Substitutions in a minibinder against a Thermoprotei MJ1316 domain protein

The starting design is a 65-residue minibinder with three helices. It rests mainly by its first and third helices on the target, the MJ1316 RNA cyclic group end recognition domain-containing protein from Thermoprotei.

Target sequence: MIVVTIRDILNKLKWTNQLDNYVLIYISRGSPNNEEVLELSRITVISRDGFMFVSKDGRETYIPYHRVVEIRRKDNGTVIFRRNVPH

Starting design: SENMGEFDLEAWLEALQNGDYEAAYSQAKRRYDYLKRNGTEKDKEEIEFLEKYIKQLEAEIEAQQ

Backbone model:
């Protein structure tokens, strides 16, 4: 069974200049449904265990990959990654 | 043409999810061969990504035989 990592998905999108086409949903306490939507164009660093992005207020934030719930295309909603989150 | 090396990540991930390893291999191999022929230093990381998954796909396809 072959599993493609979130890091590899993000890197592939970066190498082909496609980050602008996608959004990512991550777990964020205090947000509606404890989730936040991130435009992938805001990502600044893709690391082994997580990534960094610049939020709308200008602060850098680090998100470990295990908080990522979904990655999908903006224009048609196609999901390219979704985590089965147990209740 | 410039599109001979096209790689559709969405289709590729769907093929993997469905266990269609031959389709996933064919697409990855086509992109890899294109980059090996036409690529520059900027493509090194993408080539390594492709080599990683091609190796895994070859193993899965052989195991199915």
């Amino acid at each position: 069974m072959i599993v493609v990592t979130i890091r590899d998905i993000l890197n592939k999108l970066k190498w082909t200049n496609q980050l602008d086409n996608y959004v990512l949903i991550y777990i964020s306490r205090g947000s509606p449904n404890n989730e936040e939507v991130l435009e992938l164009s805001r990502i600044t660093v893709i690391s082994r265990d997580g990534f960094m992005f610049v939020s709308k207020d200008g602060r850098e934030t680090y998100i470990p990959y295990h908080r990522v719930v979904e990655i999908r295309r903006k224009d048609n909603g196609t999901v390219i990654f979704r985590r089965n989150v147990p209740h | 043409s410039e599109n001979m090396g096209e790689f559709d990540l969405e289709a590729w991930l769907e093929a993997l999810q469905n266990g269609d390893y031959e389709a996933a291999y064919s697409q990855a191999k086509r992109r890899y061969d294109y980059l090996k022929r036409n690529g520059t230093e900027k493509d090194k990381e993408e080539i390594e990504f492709l080599e990683k998954y091609i190796k895994q796909l070859e193993a899965e396809i052989e195991a199915q035989q």

Every structure and outcome here is a computed prediction, untested by experiment.

The binder's Leu16, Tyr21, Tyr53 and Leu57 gather around target Ile2, while its Trp12 and Leu13 cover target Val4. Salt bridges join binder Glu10 to target Arg73, binder Glu46 to target Lys12, and binder Lys52 to target Asp8. All substitutions are in the binder, and each design is built on and compared with the baseline, the best design so far.

Q: What is the verdict on Leu13→Met/Phe49→Met?

A: Neutral in the prediction, so the baseline stays. Met13 touches target Val4, Ile9 and Ile80 just as leucine does. Met49 keeps phenylalanine's contacts with target Asp8 and Trp15 but leaves target Lys12. Flexible, nonpolar methionine seems an adequate stand-in at both sites.

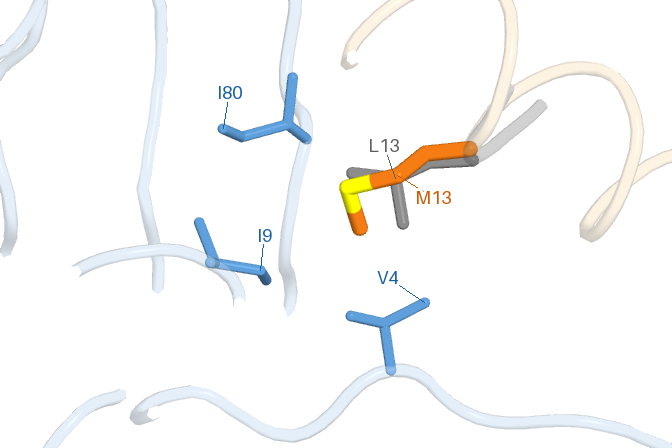
Leu13→Met beside target Val4, Ile9 and Ile80, with the old side chain gray, the new one orange and target residues blue. Dashes in these pictures mark polar contacts in a single prediction; the text counts only contacts that most of the models share.

Q: Does Leu16→Ile/Leu57→Phe reduce the binder's hold on the target?

A: No, the predicted hold becomes firmer, and this design becomes the baseline. Both positions, in the first and third helices, still touch target Ile2, and binder Tyr21 gains a hydrogen bond to that residue's backbone. The new shapes may fit around the isoleucine better, though neither substitution can be credited alone.

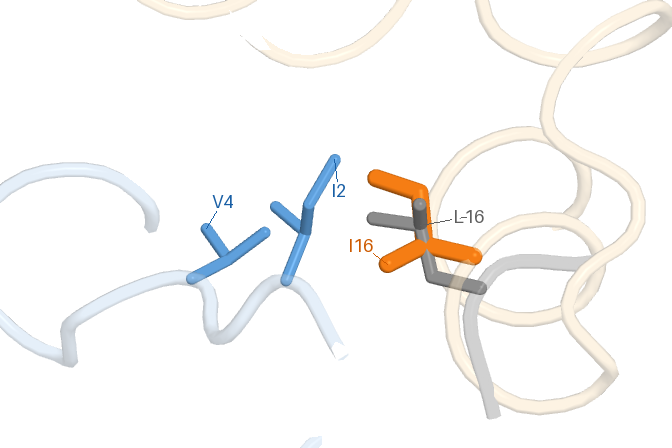
Leu16→Ile beside target Ile2 and Val4.

Q: After Phe7→Ser/Leu13→Tyr, does binding go down?

A: Yes, predicted binding falls. In the binder's opening loop, Phe7 lies against target Lys12, whereas serine only grazes target Gln18. Tyr13 keeps target Val4 and Ile9 and adds target Ile80, but binder Glu46 loses its salt bridge and binder Phe49 its contact with target Lys12. Loosening around that lysine may outweigh the added packing.

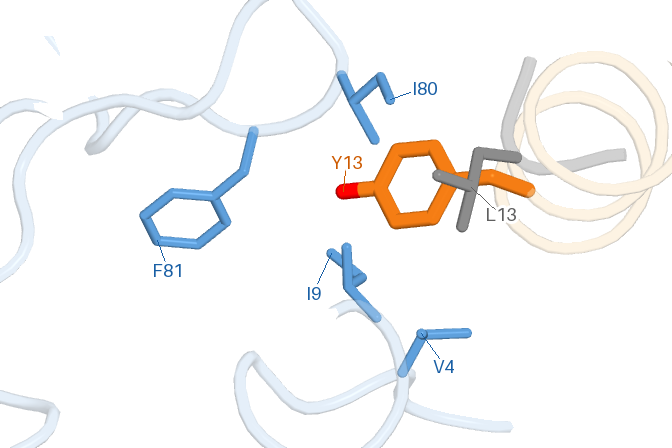
Leu13→Tyr among target Val4, Ile9, Ile80 and Phe81.

Q: What is the verdict on Tyr21→Phe/Lys52→Asn?

A: Strongly detrimental in the prediction, with no reliable placement of the binder. In the baseline, Tyr21 of the second helix hydrogen-bonds to the backbone of target Met1 and Ile2, and binder Lys52 pairs with target Asp8. Phenylalanine lacks the hydroxyl and asparagine the charge, so either loss could matter.

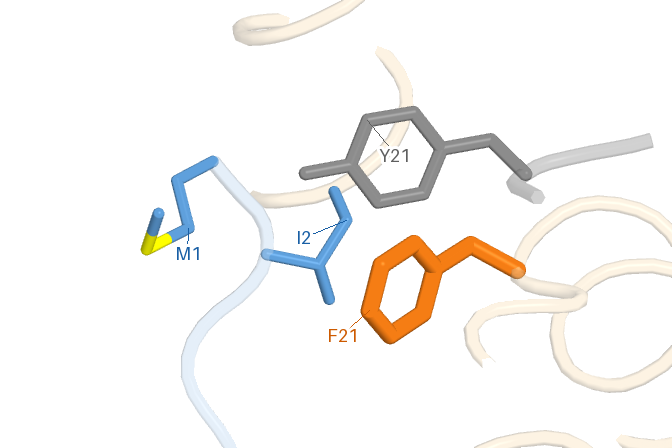
Tyr21→Phe beside target Met1 and Ile2.

Q: Does Glu10→Arg/Tyr21→Leu loosen the hold on the target?

A: Yes, the predicted hold is greatly reduced, and the binder's position becomes uncertain. Binder Glu10 hydrogen-bonds to target Tyr22 and pairs with target Arg73, which an arginine would probably repel. Leucine also cannot supply the side-chain hydrogen bonds of binder Tyr21.

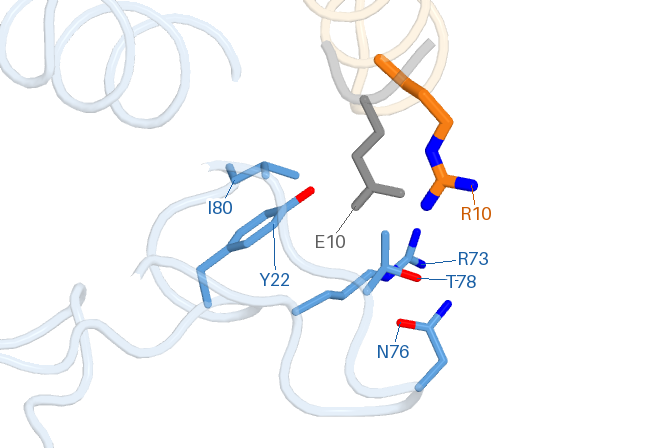
Glu10→Arg near target Tyr22, Arg73 and Ile80.

Q: Does binding drop after Lys52→Ala/Phe57→Leu?

A: Yes, computed binding drops. Ala52 gives up the salt bridge to target Asp8 and finds no lasting contact. Position 57, back to its original leucine, still touches target Ile2, while binder Glu10 loses its hydrogen bond to target Tyr22. The missing charge and the smaller nonpolar surface are both plausible causes.

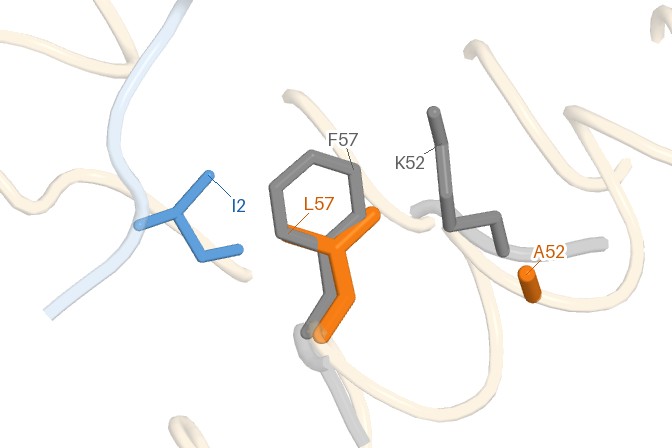
Phe57→Leu and Lys52→Ala with target Ile2, the old binder laid onto the new pose.

Q: What is the verdict on Phe7→Gln/Phe57→Ser?

A: Strongly detrimental as modelled, and no dependable complex emerges. The baseline's phenylalanines lie against target Lys12 and Ile2, respectively. Polar replacements presumably offer poorer cover for the lysine's hydrocarbon stem and the isoleucine.

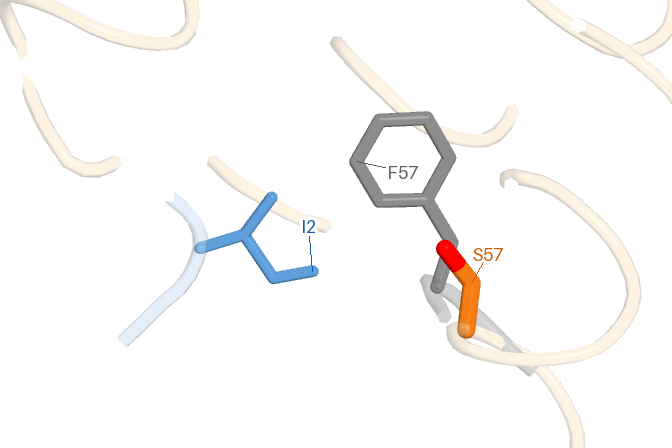
Phe57→Ser beside target Ile2, the variant laid onto the earlier design's pose.

Q: Does Leu9→Met/Tyr53→Trp weaken the binder's grip?

A: Yes, the predicted grip is far weaker. Met9 in the first helix keeps target Lys12 and Leu13 and adds target Ile9. Trp53 in the third still lies against target Ile2, Val4 and Asp8, but loses tyrosine's hydrogen bond to the aspartate. Binder Trp12 also leaves target Val4. The lost bond or the bulkier ring may be responsible, though the methionine cannot be cleared.

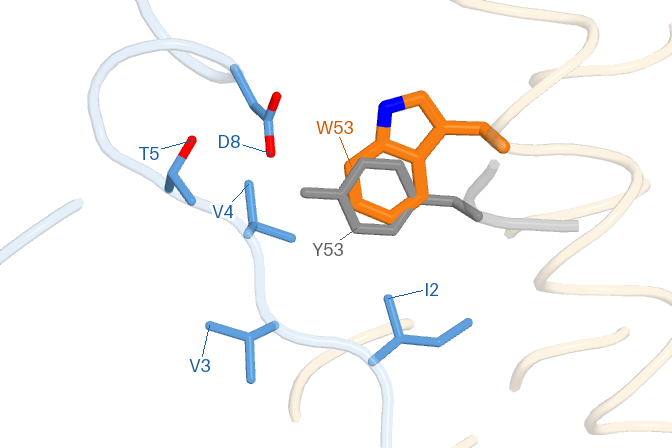
Tyr53→Trp beside target Ile2, Val4, Thr5 and Asp8.

Q: After Glu46→Val/Glu60→Thr, does binding go down?

A: Yes, predicted binding falls sharply, leaving no trustworthy pose. In the baseline's third helix, Glu46 pairs with target Lys12 and leans on target Trp15, while binder Glu60 touches target Ile2. Valine cannot form the salt bridge, and both shorter side chains may struggle to reach their partners.

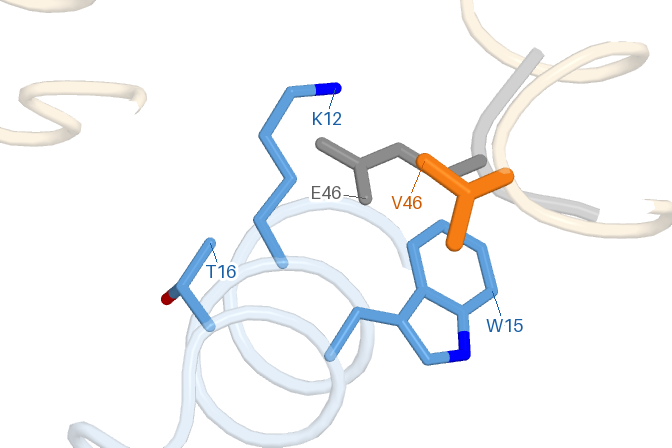
Glu46→Val near target Lys12, Trp15 and Thr16.

Q: What is the verdict on Glu45→Phe/Glu46→Tyr?

A: Strongly detrimental in the prediction. Both rings touch target Trp15, as the glutamates do, and binder Tyr46 also rests against target Lys12 and Thr16. The salt bridge to the lysine is gone, however, which suggests that aromatic packing is a poor exchange for complementary charge here.

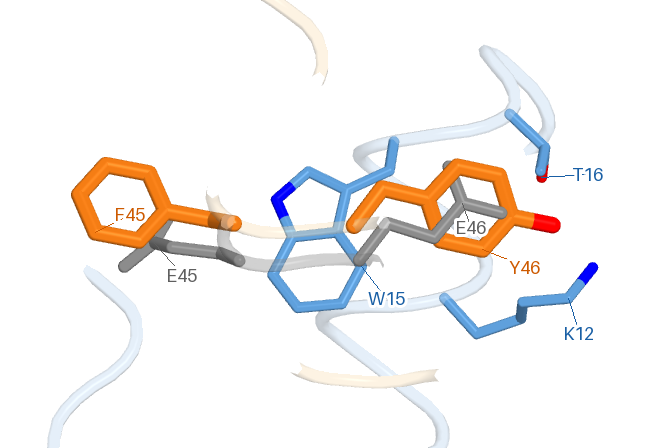
Glu46→Tyr and Glu45→Phe beside target Lys12, Trp15 and Thr16.

Q: Does Phe7→Ile/Tyr53→Ile reduce the hold on the target?

A: Yes, the modelled hold is greatly reduced. Binder Ile7 still meets target Lys12, but Ile53 keeps only target Ile2, losing target Val4 and the hydrogen bond to target Asp8. Binder Lys52 loses its salt bridge to that aspartate too. As with tryptophan, the result is consistent with a need for tyrosine's hydroxyl at position 53.

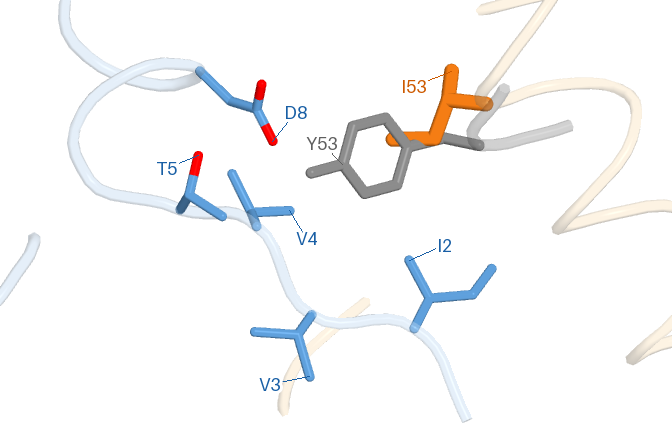
Tyr53→Ile beside target Ile2, Val4, Thr5 and Asp8.

Q: Does binding drop after Glu14→Ala/Phe49→Met?

A: No, predicted binding rises, and both substitutions join the baseline. Position 14 has no lasting target contact before or after. Met49 keeps target Asp8 and Trp15 and leaves target Lys12, against which binder Glu46 now packs. Binder Tyr53 gains a hydrogen bond to the backbone of target Thr5. Alanine may steady the first helix, and Met49 also appears in an earlier neutral pair, so the source of the gain is unresolved.

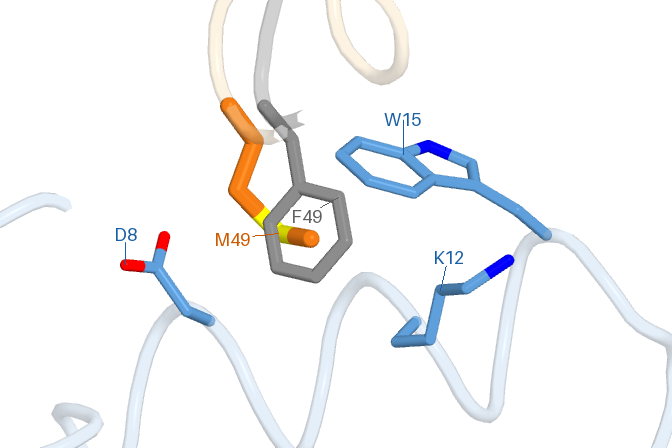
Phe49→Met beside target Asp8, Lys12 and Trp15.

Q: What is the verdict on Glu10→Phe/Phe57→His?

A: Strongly detrimental as computed, and the binder cannot be placed with confidence. Phenylalanine cannot reproduce glutamate's polar bonds to target Tyr22 and Arg73, and histidine is probably a less suitable neighbor for nonpolar target Ile2.

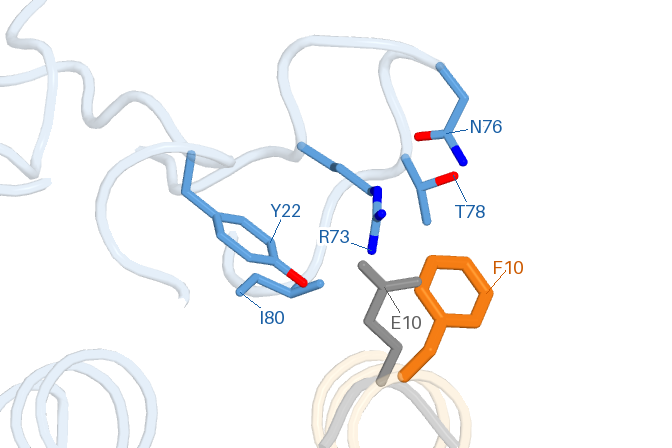
Glu10→Phe near target Tyr22, Arg73 and Ile80.

Q: Does Leu13→Ala/Tyr21→Trp loosen the binder's grip?

A: Yes, the predicted grip is far looser. Binder Leu13 spans target Val4, Ile9 and Ile80, whereas alanine merely brushes the last. Trp21 still touches target Ile2 but loses the hydrogen bond to its backbone. An underfilled hydrophobic patch and the missing bond could both contribute.

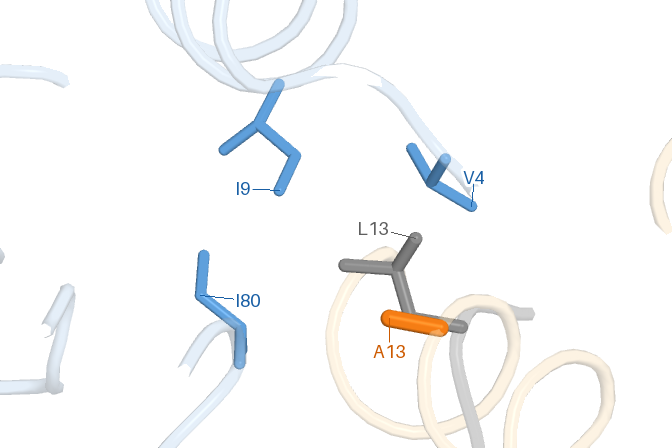
Leu13→Ala beside target Val4, Ile9 and Ile80.

Q: After Phe7→Met/Lys29→Arg, does binding go down?

A: No, predicted binding goes up, and this design becomes the baseline. Met7 keeps the contact with target Lys12, and position 29 in the second helix has no stable target contact in either form. Binder Glu6 gains a salt bridge to target Lys12, and binder Glu45 gains one to target Arg7. Methionine may let the loop settle more favorably, but its effect cannot be separated from the arginine's.

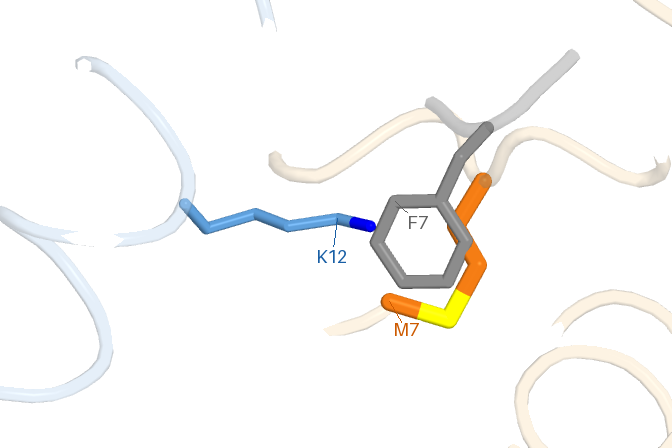
Phe7→Met beside target Lys12.

Q: What is the verdict on Ile16→Tyr/Gln56→Met?

A: Strongly detrimental in the prediction, so the baseline stays. Both original residues touch target Ile2, and tyrosine may overcrowd that closely surrounded site. With no credible pose, there are no new contacts to confirm this.

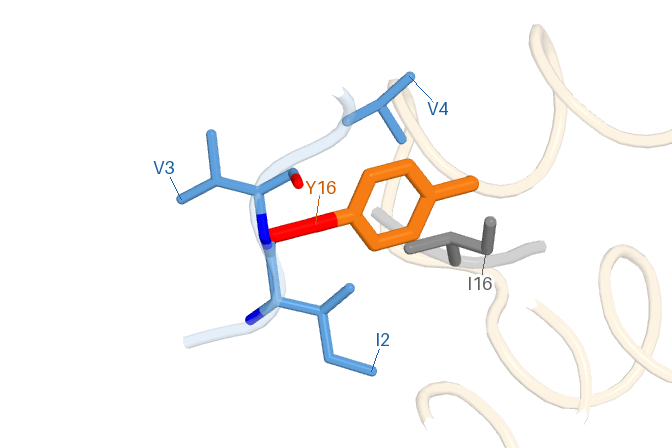
Ile16→Tyr beside target Ile2, Val3 and Val4.

The best design carries Phe7→Met/Glu14→Ala/Leu16→Ile/Lys29→Arg/Phe49→Met/Leu57→Phe. It is predicted to be far better than the start, and its interface is modelled with confidence.

Final design: SENMGEMDLEAWLAAIQNGDYEAAYSQARRRYDYLKRNGTEKDKEEIEMLEKYIKQFEAEIEAQQ

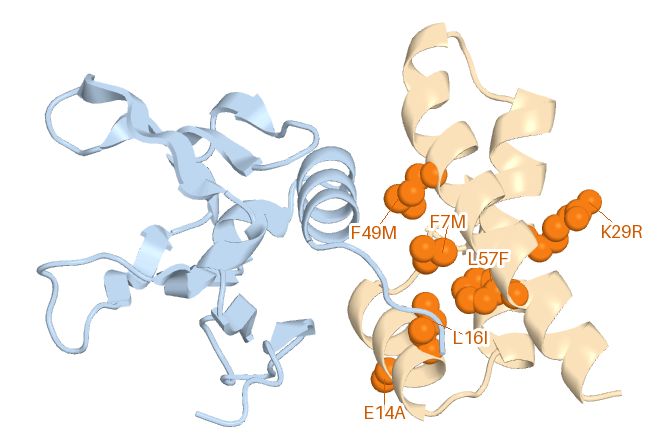
The whole final complex, with the target pale blue, the binder pale orange and side chains that differ from the start as orange spheres.

Because the substitutions come in pairs, the preferences of single positions are inferences. The predictions favor close nonpolar cover for target Ile2, supplied by binder Ile16 and Phe57, and a medium-sized leucine or methionine at binder position 13 over target Val4 and Ile9. Methionine suits binder position 7, against target Lys12, and position 49, against target Asp8 and Trp15. Tyrosines are favored at binder positions 21 and 53, where they combine packing with hydrogen bonds to the target's backbone and, for Tyr53, to target Asp8.

Around this core, the predictions favor matched charges: binder Glu10 with target Arg73, binder Glu6 and Glu46 with target Lys12, binder Glu45 with target Arg7, and binder Lys52 with target Asp8. They disfavor designs that remove or reverse the salt-bridging charges, replace either tyrosine, put polar residues at binder positions 7 or 57, shrink position 13 to alanine, or bring a bulky tyrosine into position 13 or 16.